Sequence changes in a 67-residue minibinder against a Chloroflexota sigma-70 family factor

The target is a sigma-70 family RNA polymerase sigma factor from a Chloroflexota bacterium; the sequence used may be one domain of it. Sigma factors of this family direct RNA polymerase to promoters.

Target sequence: MEELSATAIEDPTRGGRFRSLCKASPSLSVDDSLVAAYQAGDRSAFEGIYATYFDRIYRYALVRIGNAAESEDLAADVFLKALEGLGSYRARGVPFSAWLFRIAHNLVVDLLRRRSRRPTTILTDTLPLIQDAPDDLVVTGLTIAEVMDAMDEITDLQRQVIAMRFGAGLSVAETAQSIKKKEGAVKALQHSAIQALRRRMAQRGHATP

The starting design is a minibinder of three helices.

Starting binder sequence: DDFDELIEKYKKRWLDILVDFYFSNGNKEDARKRFYKSRRSFPDPVRKILYKLSLKDFVKDLIKYLI

In silico complex, binder last:
Amino acid sequence: MEELSATAIEDPTRGGRFRSLCKASPSLSVDDSLVAAYQAGDRSAFEGIYATYFDRIYRYALVRIGNAAESEDLAADVFLKALEGLGSYRARGVPFSAWLFRIAHNLVVDLLRRRSRRPTTILTDTLPLIQDAPDDLVVTGLTIAEVMDAMDEITDLQRQVIAMRFGAGLSVAETAQSIKKKEGAVKALQHSAIQALRRRMAQRGHATP
Amino acid sequence: DDFDELIEKYKKRWLDILVDFYFSNGNKEDARKRFYKSRRSFPDPVRKILYKLSLKDFVKDLIKYLI
């Protein structure tokens, strides 16, 4: 019996994008309708695309680059590039979500490469010192800051996969298409990332059972 | 809650500026200026709440695999 990844076994209608208030049955069906309407000249369809993806793009960017203001800039650039490319987008085995997050991924990669070659004054937005509302605390006492510190300690490839899967809410298949890797590599990277994160949590006194 | 509505208001305002910039054939220079000024258009309190809620959502989903 194959092991189960919680997100890998989810049907496509429950990819975790909008929580409980999803207005359409399958999100892929809504994407296809909105994209087709936009390509046929209905500019207002882009508002639906934006409403569907803004939170996921921003969250993905935030997980990858860490800075709120830069994540806002990146989200703006993603949607601008999406407007530029929607006319030529064709769903030939690459779902719209994977196409859109490939744009996001490429912009993040470009940003990180520029930081590496020509470091500028780093804008250090400190994480908020105010903890989340009490309903975010778990029995182990994990905080957002502790998890994000652990995320900084895994490899970049591992971080890419975790950000796509849990920041963007993409399936294994969508993630693979967004970062141009095979699904097997995505599964292996996710598994090793989770193991590495568990080790970091254990070092902080947050054992897993 | 009230913060969700406020966040949606600023997300909508930002979308309108982006659409105006991309589709305008009027005064493109003014539209461009508004777009680049608006890229970080969230007021600091809204930015902080969006930041916190976004990381909270990420951690809530991820932590199910860590515990």

Structures and outcomes alike are computed, not measured: the effect of each mutation is inferred from how a structure prediction model rates the interface. Whether any of these designs binds in reality is unknown.

In the starting model, helix 1 of the binder lies along target helices that include F46, Y50, F54, L80 and L83. Binder W14, L15, L18, V19 and F23 supply mostly apolar contacts there, while K11 forms a salt bridge with target D55. Helix 2 contributes F35, against target A76, and R39, which pairs with target D73. Helix 3 carries the longest stretch of interface. Its R47 and D57 form salt bridges with target E72 and R59, and its L55, F58, V59, L62 and L66 cover an apolar surface that includes target I144, M148, I162, F166 and L197. Each mutant below is compared with the reference, meaning the best design so far, which at the outset is the starting design.

The first mutant carries L50->M, and its predicted binding to the target stays level with the reference. Position 50 is on binder helix 3, where L50 rests against target Y58. M50 keeps that contact and adds F54. Both side chains are apolar and similar in size, which probably explains the small effect. The starting design remains the reference.

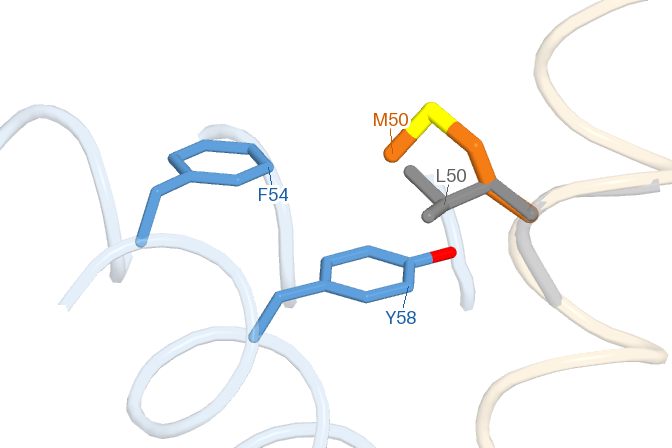
Close-up of L50->M with target residues F54 and Y58; the old side chain is gray, the new one orange and the target blue. These views use one predicted model apiece and draw its polar contacts as dashes; the text counts only contacts that most of the models share.

The R39->K/K52->Y/L55->K mutant is predicted to behave as a binder equivalent to the reference. On helix 2, K39 keeps the salt bridge to target D73 but loses R39's broader packing against it. On helix 3, Y52 gains a contact with target I144, where K52 had no lasting one. K55 still touches target L62 and I144 but gives up M148. The retained charge at 39 and the long carbon chain of K55 may limit the cost, though the three effects cannot be separated. The reference is unchanged.

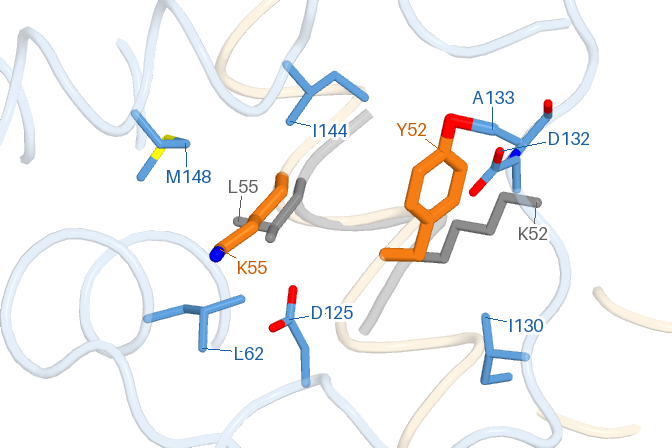
Close-up of L55->K and K52->Y with target residues L62, D125, I130, D132, A133, I144 and M148.

L50->Y/V59->I/I67->L versus the reference: predicted stronger, by a plain margin. On helix 3, Y50 keeps target Y58, adds F54 and forms a hydrogen bond to D55, which L50 could not do through its side chain. I59 holds V59's contacts with target I144 and V147 and extends to V138 and M148. At the C-terminal end, L67 settles against target V139, where I67 made only marginal contact. Nearby, the Y51 side chain now hydrogen-bonds to the backbone of target Q131. The added contacts are consistent with the gain, but the three mutations came together and none can be credited alone. This mutant becomes the reference.

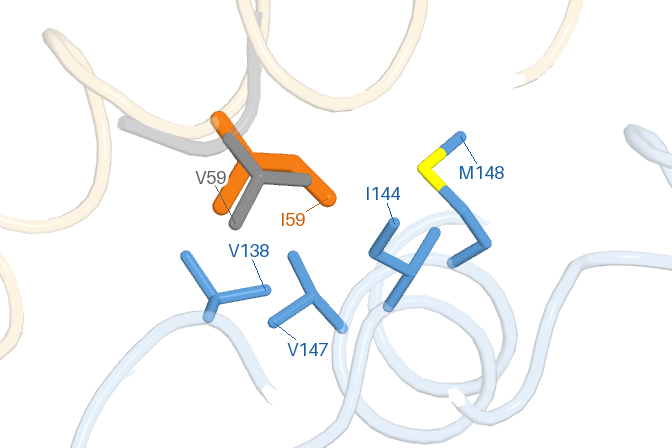
Close-up of V59->I with target residues V138, I144, V147 and M148.

Make Y22->W/L55->E/F58->R in this binder, and predicted binding to the target goes down, by a large margin. On helix 1, W22 stays near target L83 and E84 and reaches L80, but loses Y22's side-chain hydrogen bond to the backbone of L83. On helix 3, E55 keeps only I144 from a set that included target L62, P134 and M148. R58 gives up M151, I162 and F166. Placing two charged side chains on an apolar surface is a likely cause, although the contribution of each mutation is unresolved. The mutant is not carried forward.

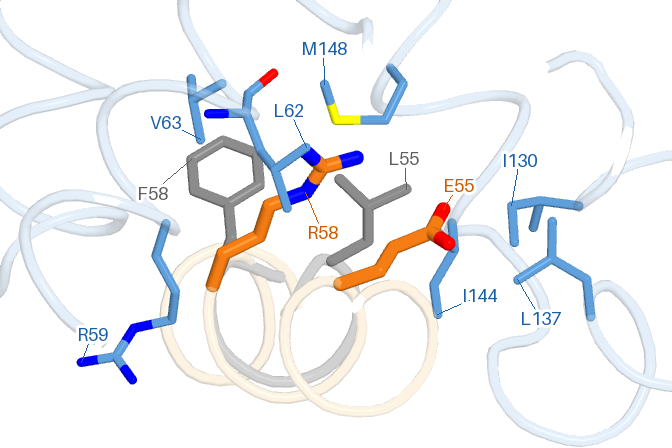
Close-up of F58->R and L55->E with target residues R59, L62, V63, I130, L137, I144 and M148.

With R32->L, predicted binding to the target stays level. R32 lies on binder helix 2 at the margin of the interface, with only slight contact to target D77 and L80. L32 has no lasting contact at all. Since the arginine was doing little in the model, little seems to be lost with it. The reference stays in place.

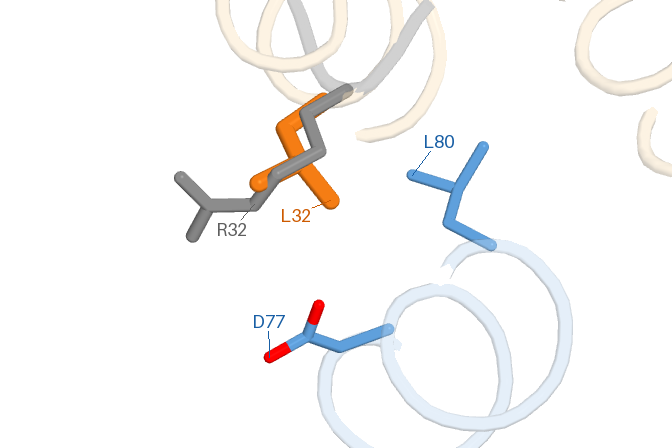
Close-up of R32->L with target residues D77 and L80.

The L18->K mutant is predicted to behave as a badly compromised binder. On helix 1, L18 sits against target L80; K18 loses that contact and only grazes A76 and L83. Further along, the Y51 hydrogen bond to the backbone of target Q131 disappears, as do the contacts of K52 and L55 with P134. The likely reason is that a positive charge is poorly suited to surroundings made of leucine and alanine. The reference is kept.

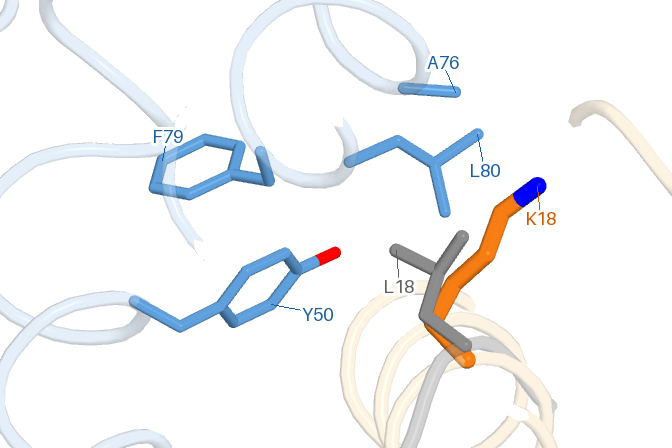
Close-up of L18->K with target residues Y50, A76, F79 and L80.

A31->Y versus the reference: predicted stronger, again by a plain margin. Position 31 is on binder helix 2, where A31 has no lasting contact with the target. Y31 comes only lightly within reach of target A76 and L80. A larger aromatic side chain can cover more apolar surface, but contacts this slight do not really explain the size of the gain. This mutant becomes the reference, now carrying Y31, Y50, I59 and L67.

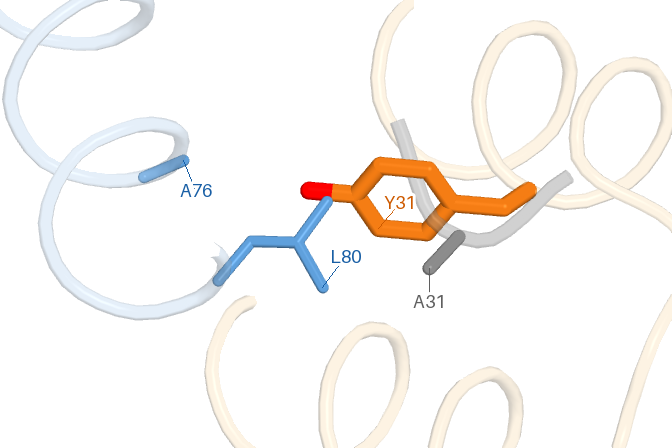
Close-up of A31->Y with target residues A76 and L80.

Make L62->M in this binder, and predicted binding stays put. On helix 3, L62 contacts target I162, F166 and L197; M62 keeps the last two and drops I162. Binder K56 gains a salt bridge with target D136, while Y51 and K52 lose their contacts with P134. Methionine is also apolar and of comparable size, which probably accounts for the tolerance. L62 is retained in the reference.

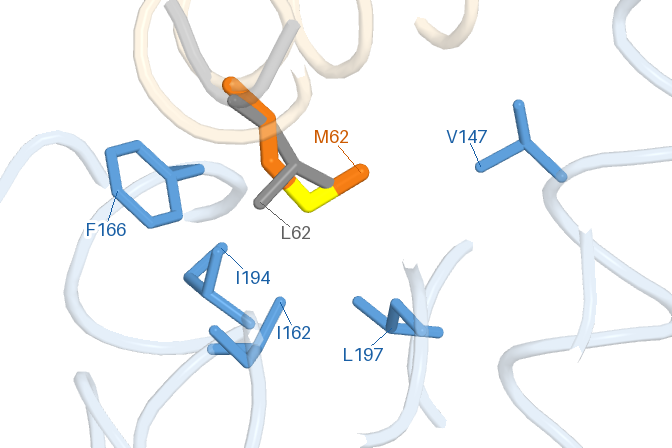
Close-up of L62->M with target residues V147, I162, F166, I194 and L197.

For the V19->A/F42->Y/F58->L mutant, predicted binding to the target drops by a large margin. A19, on helix 1, no longer reaches target F46. Y42, in the loop before helix 3, loses the contact that F42 made with target E72. L58 keeps V63 and F166 but loses R59, M148, M151, I162 and G167. Lost apolar bulk at 19 and 58 is a plausible cause, but the model does not show how much each mutation costs. The reference does not change.

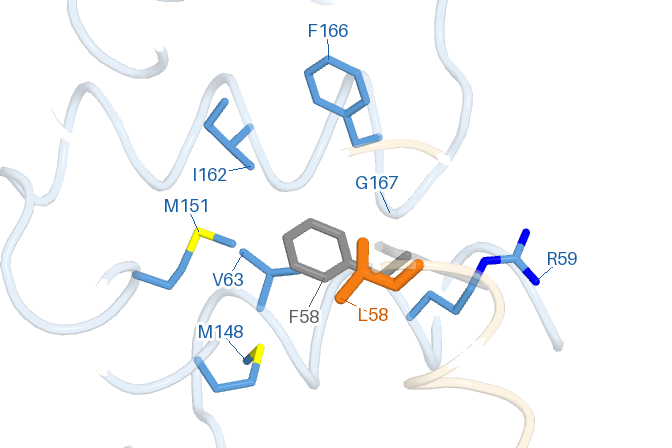
Close-up of F58->L with target residues R59, V63, M148, M151, I162, F166 and G167.

The K56->E mutant is predicted to behave as a binder equivalent to the reference. K56, on helix 3, touches target I144, and E56 does the same despite its reversed charge. Binder I63 also picks up target V139. The charge at position 56 apparently matters little in this setting. K56 stays in the reference.

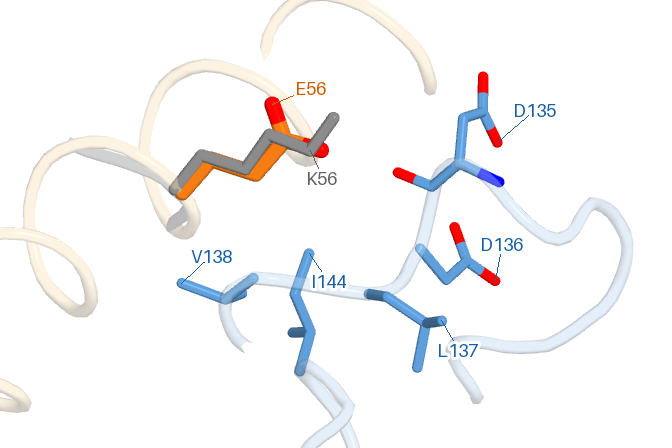
Close-up of K56->E with target residues D135, D136, L137, V138 and I144.

K52->R versus the reference: predicted equivalent. On helix 3, K52 lies against target P134 and forms a salt bridge with D136. R52 reproduces both, as might be expected when one long, positively charged side chain replaces another. The reference keeps K52.

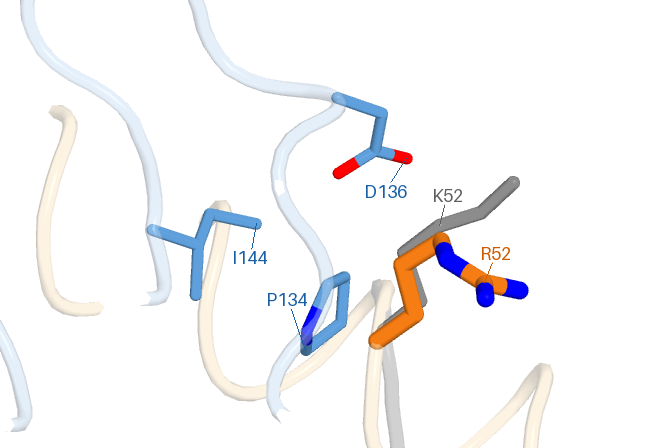
Close-up of K52->R with target residues P134, D136 and I144.

Make Y50->I in this binder, and predicted binding goes down, by a large margin. I50 still touches target Y58 but loses F54 and the hydrogen bond to D55. Isoleucine has neither an aromatic ring nor a hydroxyl group, which fits those losses. On helix 1, L18 also changes partners, leaving target F46 and F79 for A76. As a single mutation, this isolates the value of Y50 over isoleucine in the current design. Y50 remains in the reference.

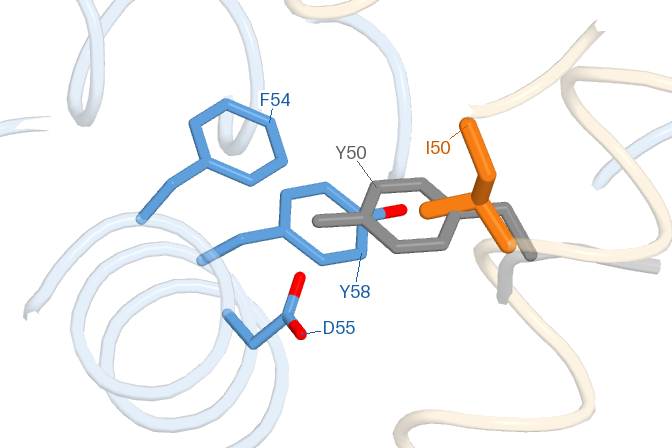
Close-up of Y50->I with target residues F54, D55 and Y58.

With K12->D/F21->D/I59->F, predicted binding to the target drops by a large margin. On helix 1, D12 loses K12's slight contact with target E47, and D21 loses F21's contact with L80. On helix 3, F59 keeps I144 and V147, trades V138 for M148, and so remains well packed. The whole binder also shifts on the target, and F35 and R39 lose contacts with D73 and E72. Exchanging an apolar side chain for a charged one beside L80 may contribute, but the shift and the three mutations cannot be disentangled. The reference stands.

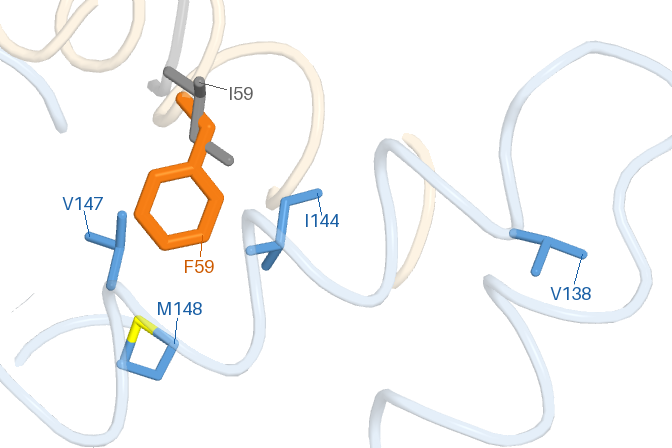
Close-up of I59->F with target residues V138, I144, V147 and M148.

The F42->K/R47->N/Y50->I mutant is predicted to behave as a severely compromised binder. K42 loses the loop contact with target E72. N47, at the start of helix 3, still touches E72 but has no salt bridge with it and no contact with A68. I50 again lacks F54 and the hydrogen bond to D55. Y50->I alone is already predicted to be very costly, so it may account for much of this drop; what the other two add is unclear. The mutant is set aside.

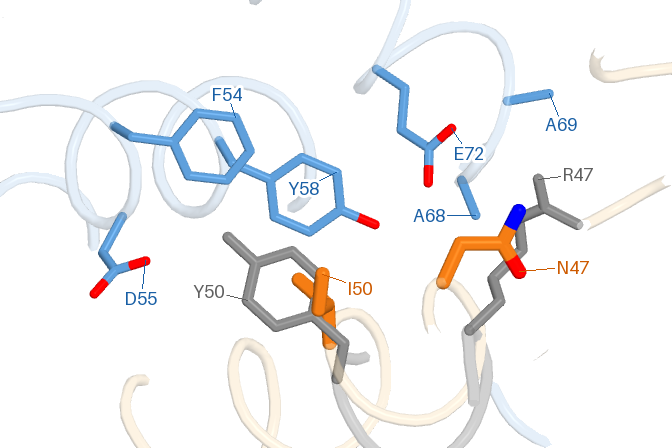
Close-up of R47->N and Y50->I with target residues F54, D55, Y58, A68, A69 and E72.

K52->Y versus the reference: predicted equivalent. Y52 gives up the salt bridge with target D136 and the contact with P134, and lies against L137 and I144 instead. Around it, Y51 loses P134, K56 loses I144 and I59 loses V138, while L67 gains T140. New apolar contacts may offset the lost charge pairing. The reference again keeps K52.

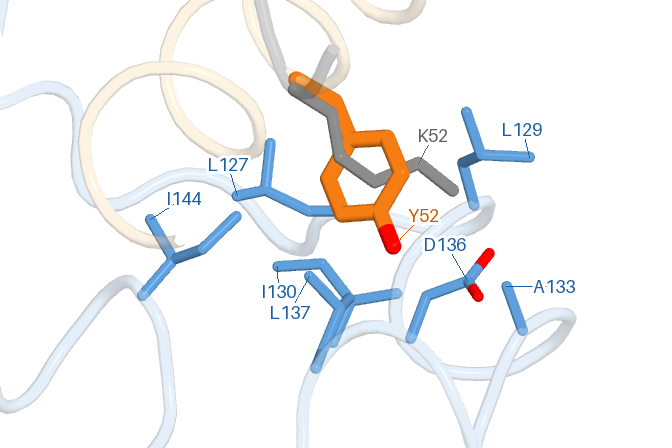
Close-up of K52->Y with target residues L127, L129, I130, A133, D136, L137 and I144.

Make L18->I in this binder, and predicted binding stays put. L18 contacts target F46, F79, L80 and L83; I18 keeps L80 and adds A76. Y22 also reaches L80, and F35 reaches E72. Isoleucine is as apolar as leucine and the same size, which probably makes the rearrangement affordable. L18 is retained.

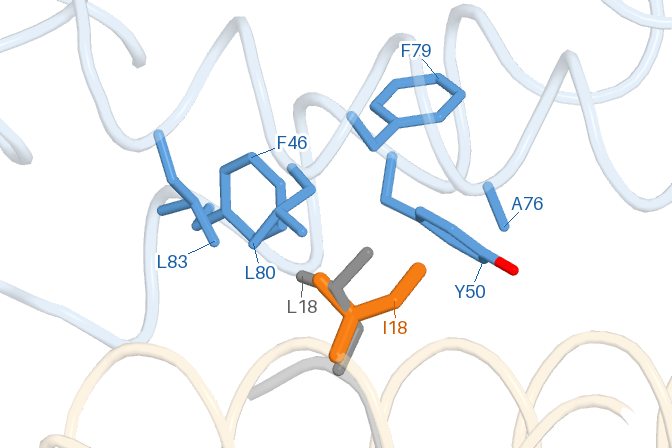
Close-up of L18->I with target residues F46, Y50, A76, F79, L80 and L83.

The best design overall is therefore the one that combines A31->Y, L50->Y, V59->I and I67->L. It is predicted to be a better binder than the starting design, with a confidently modelled interface.

Final binder sequence: DDFDELIEKYKKRWLDILVDFYFSNGNKEDYRKRFYKSRRSFPDPVRKIYYKLSLKDFIKDLIKYLL

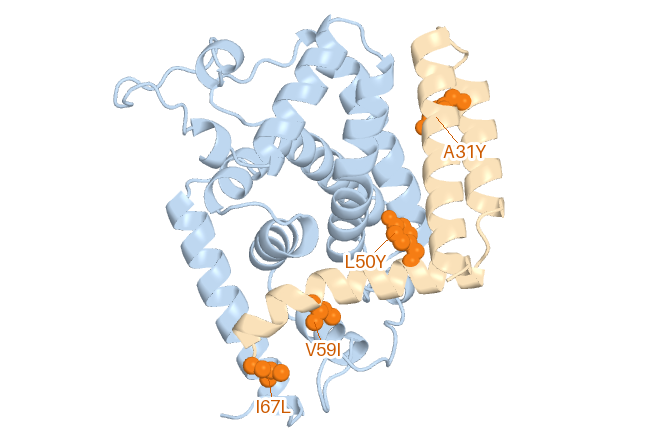
The whole final complex, with the target pale blue, the binder pale orange and the side chains that differ from the start shown as orange spheres.

For this target, the predictions favor a binder that combines apolar cover with a few well-placed polar contacts. Position 18 faces target F46, F79, L80 and L83 and calls for an aliphatic side chain: leucine and isoleucine score alike, while lysine is very costly. Position 50, facing F54, D55 and Y58, favors tyrosine, which is clearly preferred to isoleucine. Leucine and methionine were equivalent there in the starting design, and tyrosine entered as part of an improved triple mutant.

Position 58 appears to need the full bulk of phenylalanine against M148, M151, I162 and F166, since arginine and leucine both occur in much weaker mutants, though never alone. Position 62 accepts leucine or methionine. At position 55, lysine is tolerated in one combination and glutamate appears in a failed one, so an apolar residue is the cautious choice. Tyrosine at 31 is favored for reasons the contacts leave mostly open, and I59 and L67 are supported only as part of the triple mutant.

The rim is more permissive. Position 52 takes lysine, arginine or tyrosine, position 56 takes lysine or glutamate, and position 32 does not need its arginine. Lysine can replace R39 in a combination that keeps the salt bridge to D73. The pairings of K11 with D55 and D57 with R59 were never tested by mutation, and R47 with E72 only alongside other changes; keeping them is prudent rather than proven. What the predictions most clearly advise against is a lysine at position 18 or the loss of tyrosine at position 50 to isoleucine. Acidic residues at 21 and 55 are also best avoided, with less certainty because they were tried only in combination.